Biochemist: The target is a bacterial transcriptional regulator of the MerR family, and the binder is a 74-residue minibinder.

Target sequence: MPQQYYSVDQVAELLDLHVRTVRGYVRDGRLKATRIGKQYRIAREDLEAFTGRPAPSSSPSAGPERRQAEASVIVRIDAIGPEATMRLTNTVMAAIAHGQDGGERLRVETVYDEERAVLKVIILGGLDSTAELLKIVNALIEQPE

Starting binder: MLEEIYERLEKEYAEDFKNPEIKKSFKKFFKKQRGWFEFVYKLFEEFGISPDEFMFDVLGYFFRSFLRRFYRRR

Here is the predicted structure of the unmutated complex.
Amino acid sequence: MPQQYYSVDQVAELLDLHVRTVRGYVRDGRLKATRIGKQYRIAREDLEAFTGRPAPSSSPSAGPERRQAEASVIVRIDAIGPEATMRLTNTVMAAIAHGQDGGERLRVETVYDEERAVLKVIILGGLDSTAELLKIVNALIEQPE
Amino acid sequence: MLEEIYERLEKEYAEDFKNPEIKKSFKKFFKKQRGWFEFVYKLFEEFGISPDEFMFDVLGYFFRSFLRRFYRRR
Repeated sequence: MPQQYYSVDQVAELLDLHVRTVRGYVRDGRLKATRIGKQYRIAREDLEAFTGRPAPSSSPSAGPERRQAEASVIVRIDAIGPEATMRLTNTVMAAIAHGQDGGERLRVETVYDEERAVLKVIILGGLDSTAELLKIVNALIEQPE
Repeated sequence: MLEEIYERLEKEYAEDFKNPEIKKSFKKFFKKQRGWFEFVYKLFEEFGISPDEFMFDVLGYFFRSFLRRFYRRR
């Protein structure tokens, strides 16, 4: 039987995030969840919407003449301090906002673990836009402090 | 070049810059981060994108992030 619901712990494992981070997404409404008893349950379709993967569906979203592809990427950046994280995050978000003239939107979230000095950049969207953002991120992390 | 873009920022957010603490503190922050802003400017100039408009958006993001922290402390 395919899994219909995920726990917060399961989502954290799947996305390689801390449980606290996933709880934050649920608290902020970024990841829809239903409370069942003492636990939050994330429906498969809500998790797939959050990651940018389409749910299994009988409804066609586009005609047969156009293929659609979406990417779900997590970029893990180690050994990055809070000031460098602030610079990178603000610059990336500005780049996304400036480039949103084509009508297709990227969903980008950042999560910083200060204790481990790890920044995760979560990118959901079209292939071309994701590839461009990855090039920008790579160029930005090459600047020494 | 960055100074002109900073002046545009001051005009766009004129109400916020009336507060002398904001004006002084963000100017100090801008000077501290100048190397980063110069790096970003040169990087995006190579992409052939209008670098002045892009850098204005970058400074805007930095300023709004600064304002959120500034107003939260009050």

Where do they meet?

Structural biologist: On a mostly helical surface spanning target residues M86 to Q100 and E132 to Q143, which the binder faces with its third and fourth helices. Every structure here is a model, and each gain, loss or lack of effect is calculated, not measured.

Biochemist: With the starting binder as the parent sequence, what does W36F do in helix 3?

Structural biologist: Predicted affinity falls sharply. The binder's W36 lies against target R87, L140 and Q143 and hydrogen-bonds to T91. Phenylalanine keeps R87 and L140 but loses the rest, and binder L43 slips off L140. The smaller ring has no NH to donate, so both reach and hydrogen bonding may matter in this parent.

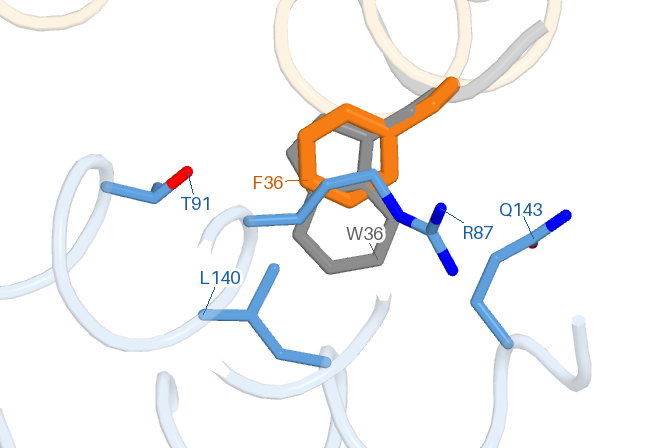
W36F near target R87, T91, L140 and Q143, with the old binder laid onto the new pose, the old side chain gray, the new one orange and target residues blue. The close-ups each come from a single predicted structure, whose polar contacts are dashed; the description keeps to bonds found in a majority of the models.

Biochemist: What about F62S, in helix 4?

Structural biologist: It is a large predicted loss. F62 rests on target M86, R87 and N90, and with serine the complex cannot be modelled reliably. A small hydroxyl side chain presumably cannot cover the methionine and the arginine's hydrocarbon stem as a ring does.

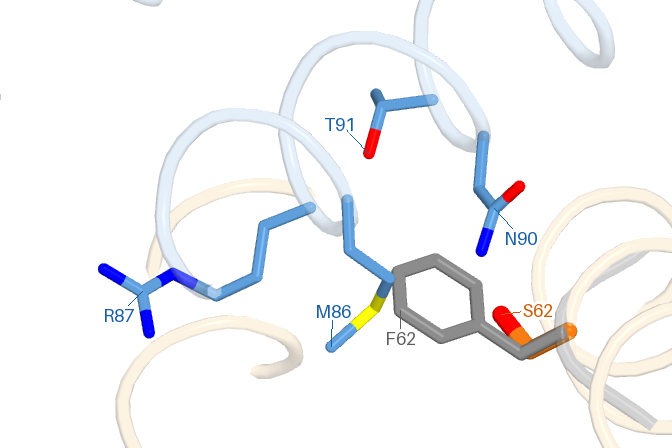
F62S laid onto the earlier design's pose, beside target M86, R87, N90 and T91.

Biochemist: And W36F/F47R, both in helix 3?

Structural biologist: That mutant ranks worse. F36 holds only target R87, and binder L43 again loses L140. F47 has no consistent partner, whereas R47 forms a salt bridge with target E132 and leans on I136. The drop is milder than with W36F alone, suggesting that the arginine offsets some of it.

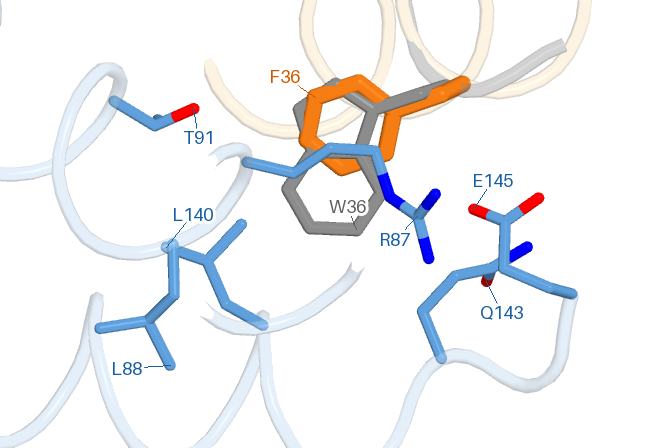
W36F with target R87, T91, L140 and Q143.

Biochemist: How does I49Y/Y61L fare?

Structural biologist: Computed binding goes down. In the loop between helices 3 and 4, I49 only grazes target H98, and tyrosine meets it more fully. In helix 4, leucine keeps Y61's contact with target A94 but trades M93 for N90. Binder F54 gains A94, while Q33 loses its hydrogen bond to target E83. Neither change can be blamed separately.

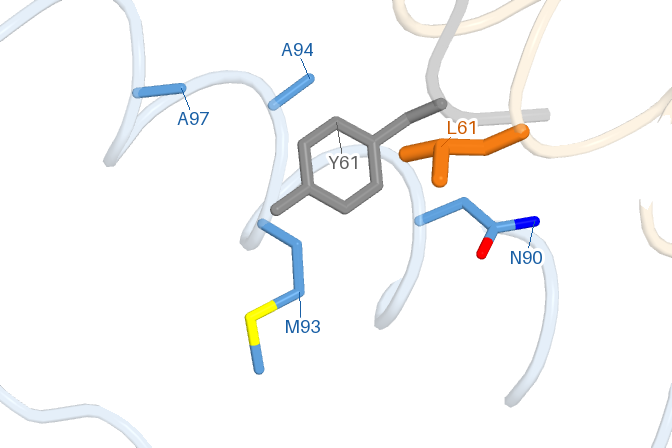
Y61L beside target N90, M93, A94 and A97.

Biochemist: What happens with F47R/S65Q?

Structural biologist: Predicted affinity rises, and this becomes the parent sequence. R47 pairs with target E132, replacing a largely unengaged ring with a complementary charge. In helix 4, Q65 merely brushes target N90, as serine does. The salt bridge is the likelier explanation, although the two changes arrive together.

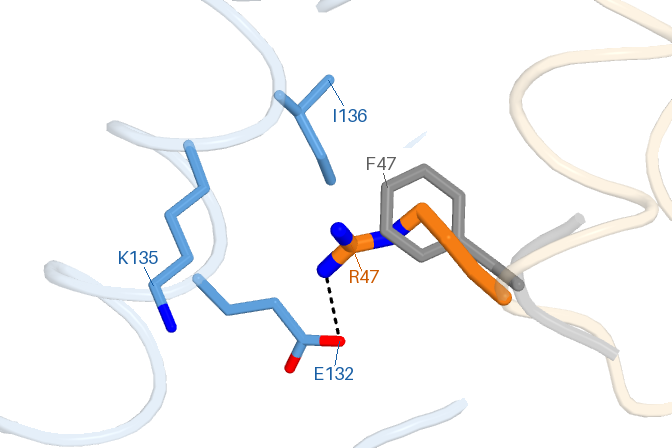
F47R with target E132, K135 and I136.

Biochemist: What does W36F do in this new parent?

Structural biologist: It is expected to hurt badly. The smaller ring again gives up target Q143 and the T91 hydrogen bond, and binder L43 leaves L140. Binder F39 picks up A139, apparently too little to compensate.

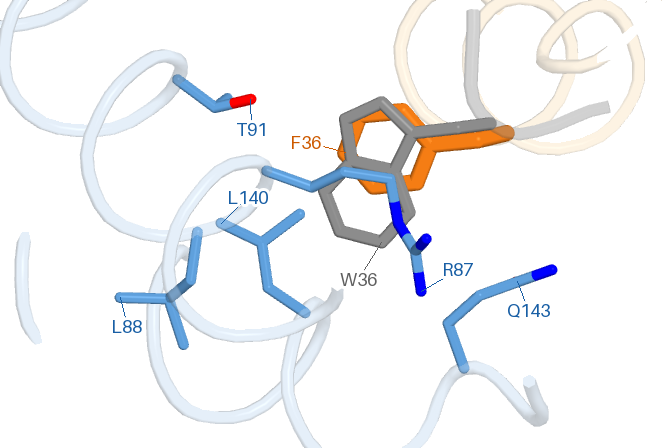
W36F among target R87, L88, T91, L140 and Q143.

Biochemist: And D57E, in helix 4?

Structural biologist: It ranks worse. Both acids touch target H98 and hydrogen-bond to it, so the contacts don't explain the difference. Glutamate's extra methylene may make the same interaction costlier to hold in place.

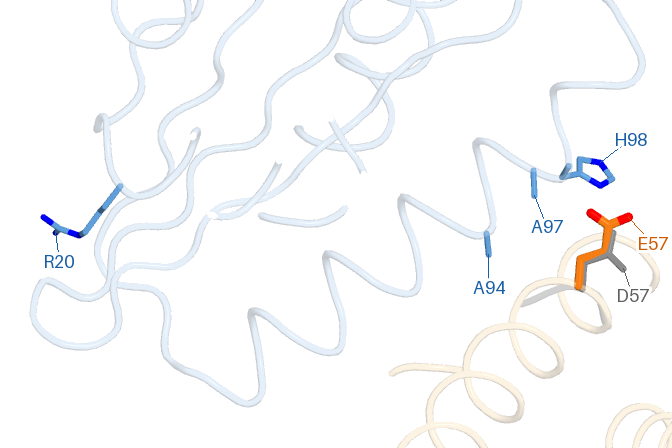
D57E near target R20, A94, A97 and H98.

Biochemist: What about the neighbouring pair Y61F/F62Q?

Structural biologist: Computed binding drops steeply. In the parent, Y61 covers target N90, M93 and A94 while F62 covers M86, R87 and N90; the mutant has no dependable placement. Given F62S, I suspect losing the ring at 62 matters more than losing the hydroxyl at 61, but this pair cannot separate them.

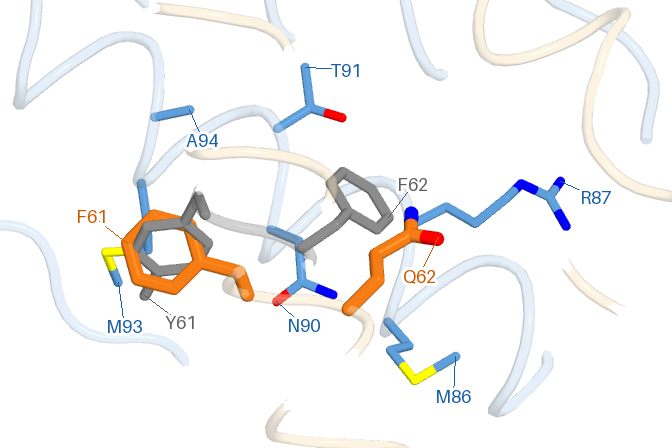
Y61F/F62Q with target M86, R87, N90, M93 and A94.

Biochemist: How about W36D/R47M?

Structural biologist: The predicted loss is large, and no trustworthy complex emerges. Aspartate puts a short, charged group where tryptophan spans target R87, L140 and Q143, and methionine cannot form a salt bridge with E132. Either could contribute.

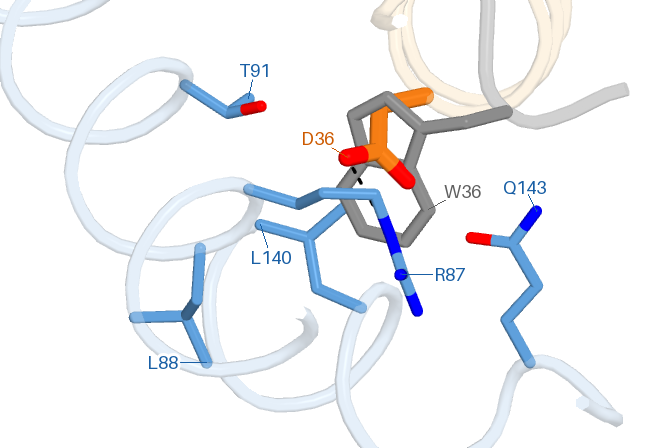
W36D beside target R87, T91, L140 and Q143.

Biochemist: What does D57K do?

Structural biologist: Predicted affinity falls. Lysine still touches target H98 but loses the hydrogen bond, even as binder F44 gains A95 and I49 gains H98. Since glutamate also loses ground, the position seems to prefer aspartate's short reach, and charge alone is not the explanation.

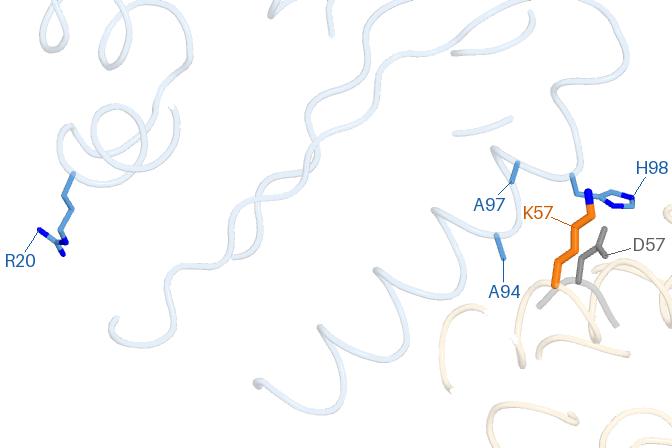
D57K near target R20, A94, A97 and H98.

Biochemist: And F62H?

Structural biologist: That mutant ranks far worse. Histidine keeps target M86, R87 and N90 and adds a hydrogen bond to N90. Elsewhere, binder Q33 bonds to R87, F44 gains A95 and R47 gains I136, but W36 loses its T91 bond and V58 leaves A94. Together with serine and glutamine, this suggests that position 62 needs a nonpolar face. A new hydrogen bond need not repay the cost of taking a polar group out of water.

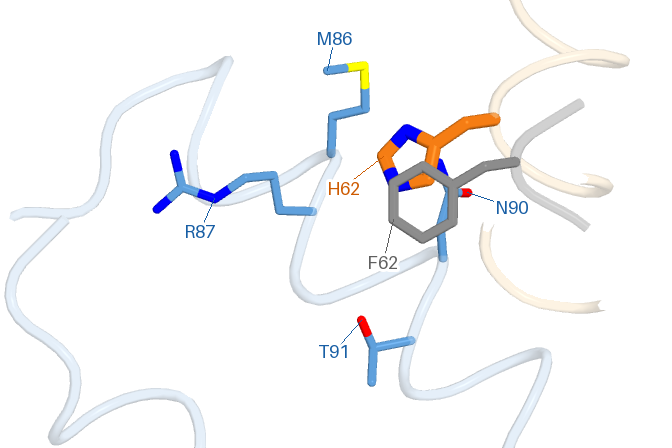
F62H against target M86, R87, N90 and T91.

Biochemist: What about F54A, in helix 4?

Structural biologist: Computed binding goes up, so the parent sequence now carries F54A along with F47R/S65Q. F54 touches target A95 and H98; alanine keeps only H98, and binder F44 settles against T91 and A95. There are apparent costs: binder F29 leaves M86, F44 leaves I136, W36 loses its T91 hydrogen bond, and R47 comes near the like-charged K135. My inference is that the bulky ring crowds this spot, and removing it lets the helices seat differently.

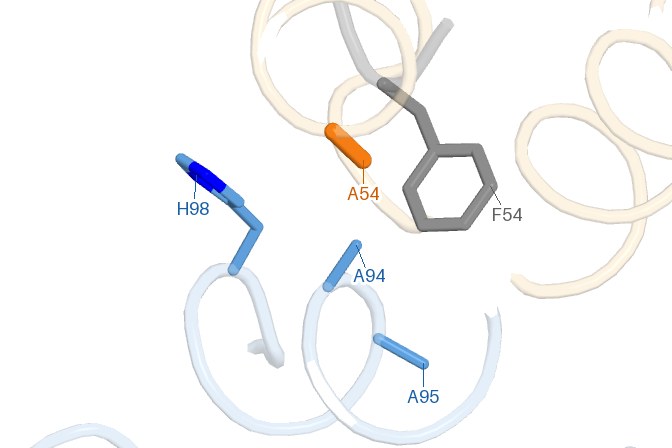
F54A with target A94, A95 and H98.

Biochemist: How does I49V/Q65I compare with that parent?

Structural biologist: It is expected to hurt a great deal. By now I49 nestles against target A95 and H98, and Q65 touches M86 and hydrogen-bonds to N90. The shorter valine only skims H98, while isoleucine, with no amide, hardly reaches N90. Binder F44 loses T91 and E53 loses H98, although W36 recovers its T91 bond and V58 regains A94. Both changes remove contacts, so their shares are unclear.

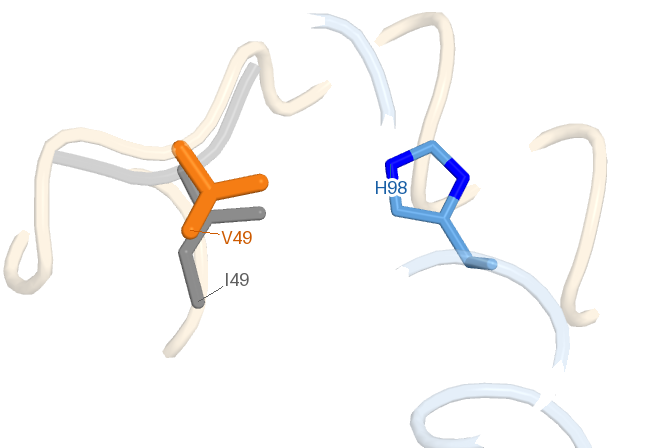
I49V beside target H98, with the old binder laid onto the new pose.

Biochemist: And Q33E, in helix 3?

Structural biologist: Predicted affinity is essentially unchanged, and the parent stays. Glutamine makes only glancing contact with target R87, whereas glutamate forms a salt bridge with it. The attraction may do no more than pay for the water both charges shed.

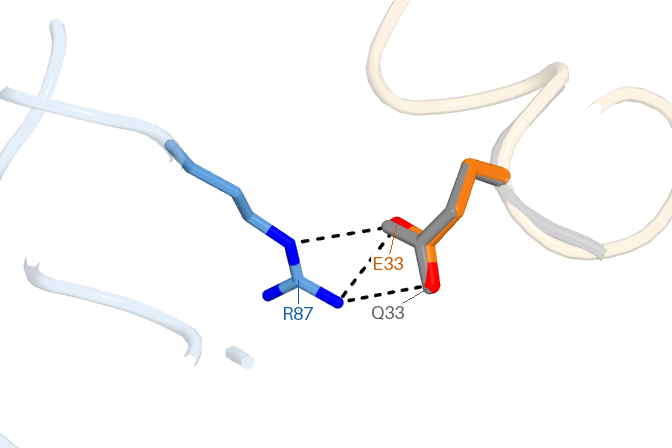
Q33E with target R87.

Biochemist: What happens with W36F/Y61L?

Structural biologist: It ranks about level and is not kept. F36 retains target R87 and L140 but loses Q143, L61 retains N90 but loses M93 and A94, and binder F39 gains A139. W36 already lacks the T91 hydrogen bond in this parent, so phenylalanine may have less to forfeit than before, though Y61L complicates the comparison.

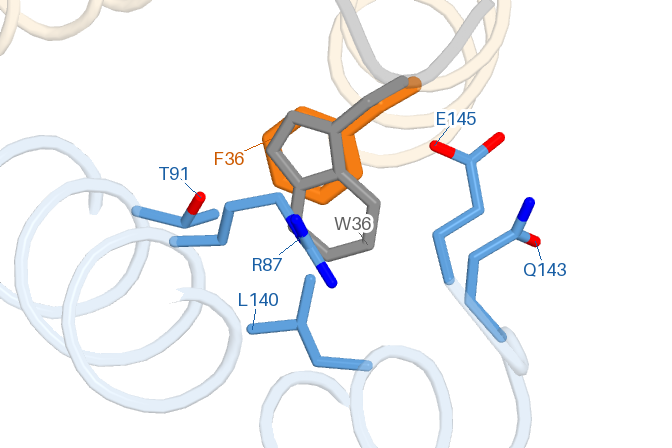
W36F near target R87, T91, L140 and Q143.

Biochemist: And W36F/S50P?

Structural biologist: Computed binding holds roughly steady, leaving the parent in place. F36 keeps only target R87. In the loop, proline presses against H98, which S50 scarcely meets. Binder Q33 bonds to R87 and F39 gains A139, while E53 loses H98. Gains and losses may cancel, but a different partner change giving the same result suggests that this parent tolerates F36.

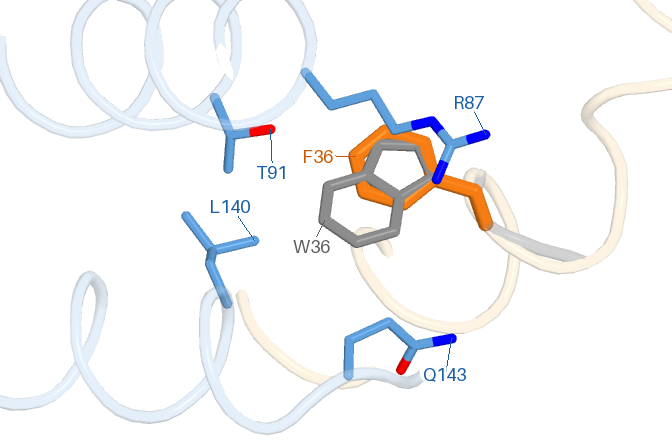
W36F alongside target R87, T91, L140 and Q143.

Biochemist: What about S50P/Y61L?

Structural biologist: There is no clear predicted gain or loss, so neither is adopted. P50 again meets target H98 as binder E53 loses it, which looks like an even exchange. L61 keeps N90 and gives up M93 and A94, so tyrosine's broader coverage seems dispensable here.

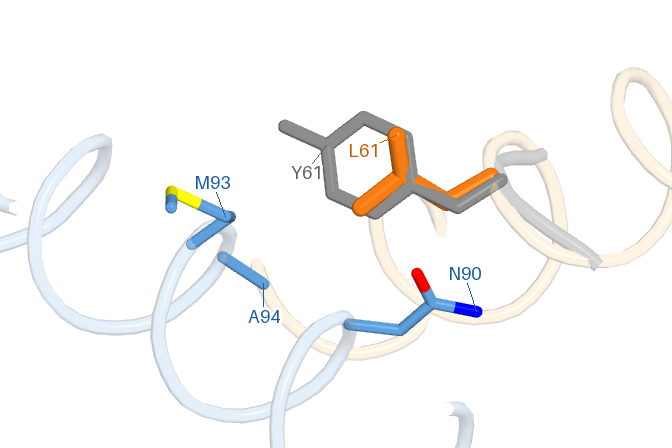
Y61L with target N90, M93 and A94.

Biochemist: And L9V, in helix 1?

Structural biologist: It ranks about the same. Neither side chain has a lasting contact with the target, so the shorter one has little at the interface to disturb.

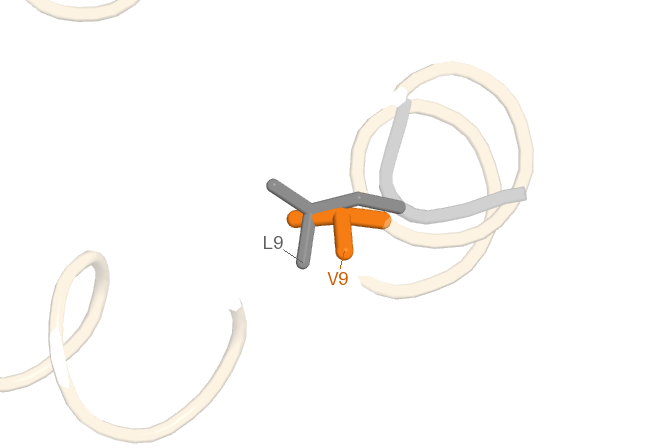
L9V, with no target residue close enough to be drawn.

Biochemist: Which design comes out best overall?

Structural biologist: The one carrying F47R/F54A/S65Q. It ranks far better than the start, and its interface is predicted with confidence.

Final binder: MLEEIYERLEKEYAEDFKNPEIKKSFKKFFKKQRGWFEFVYKLFEERGISPDEAMFDVLGYFFRQFLRRFYRRR

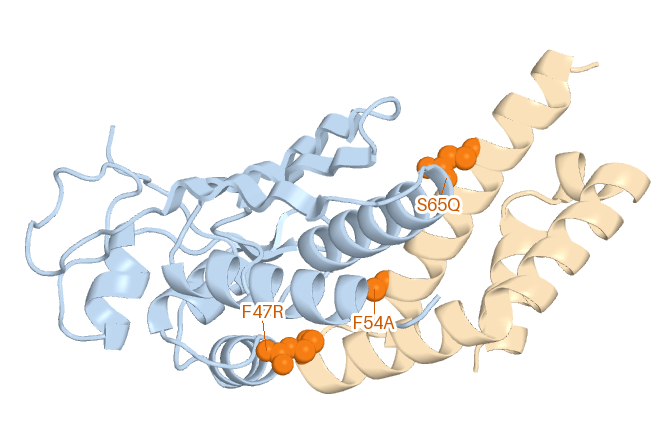
The whole final complex, with the target pale blue, the binder pale orange and the side chains that differ from the start as orange spheres.

Biochemist: So what does this target want from a binder?

Structural biologist: The predictions favor a nonpolar centre with well-placed polar groups around it. In the binder, F62 covers target M86, R87 and N90, and W36 spans R87, L140 and Q143, supported by F39, V40, L43 and F44. Tryptophan is the safer choice at 36, since phenylalanine is tolerated only in paired changes after F54A. Y61 covers M93 and A94 but looks more replaceable.

Near target A95 and H98, the models prefer a small alanine at binder position 54 and a short, hydrogen-bonding aspartate at 57, with isoleucine at 49. They also favor arginine at 47 opposite target E132 and glutamine at 65 opposite N90, although the evidence for 47, 49 and 65 comes from paired changes.

They argue against polar side chains at 62, a bulky ring at 54, longer charged side chains at 57 and probably aspartate at 36. An added salt bridge or hydrogen bond does not by itself ensure a predicted gain.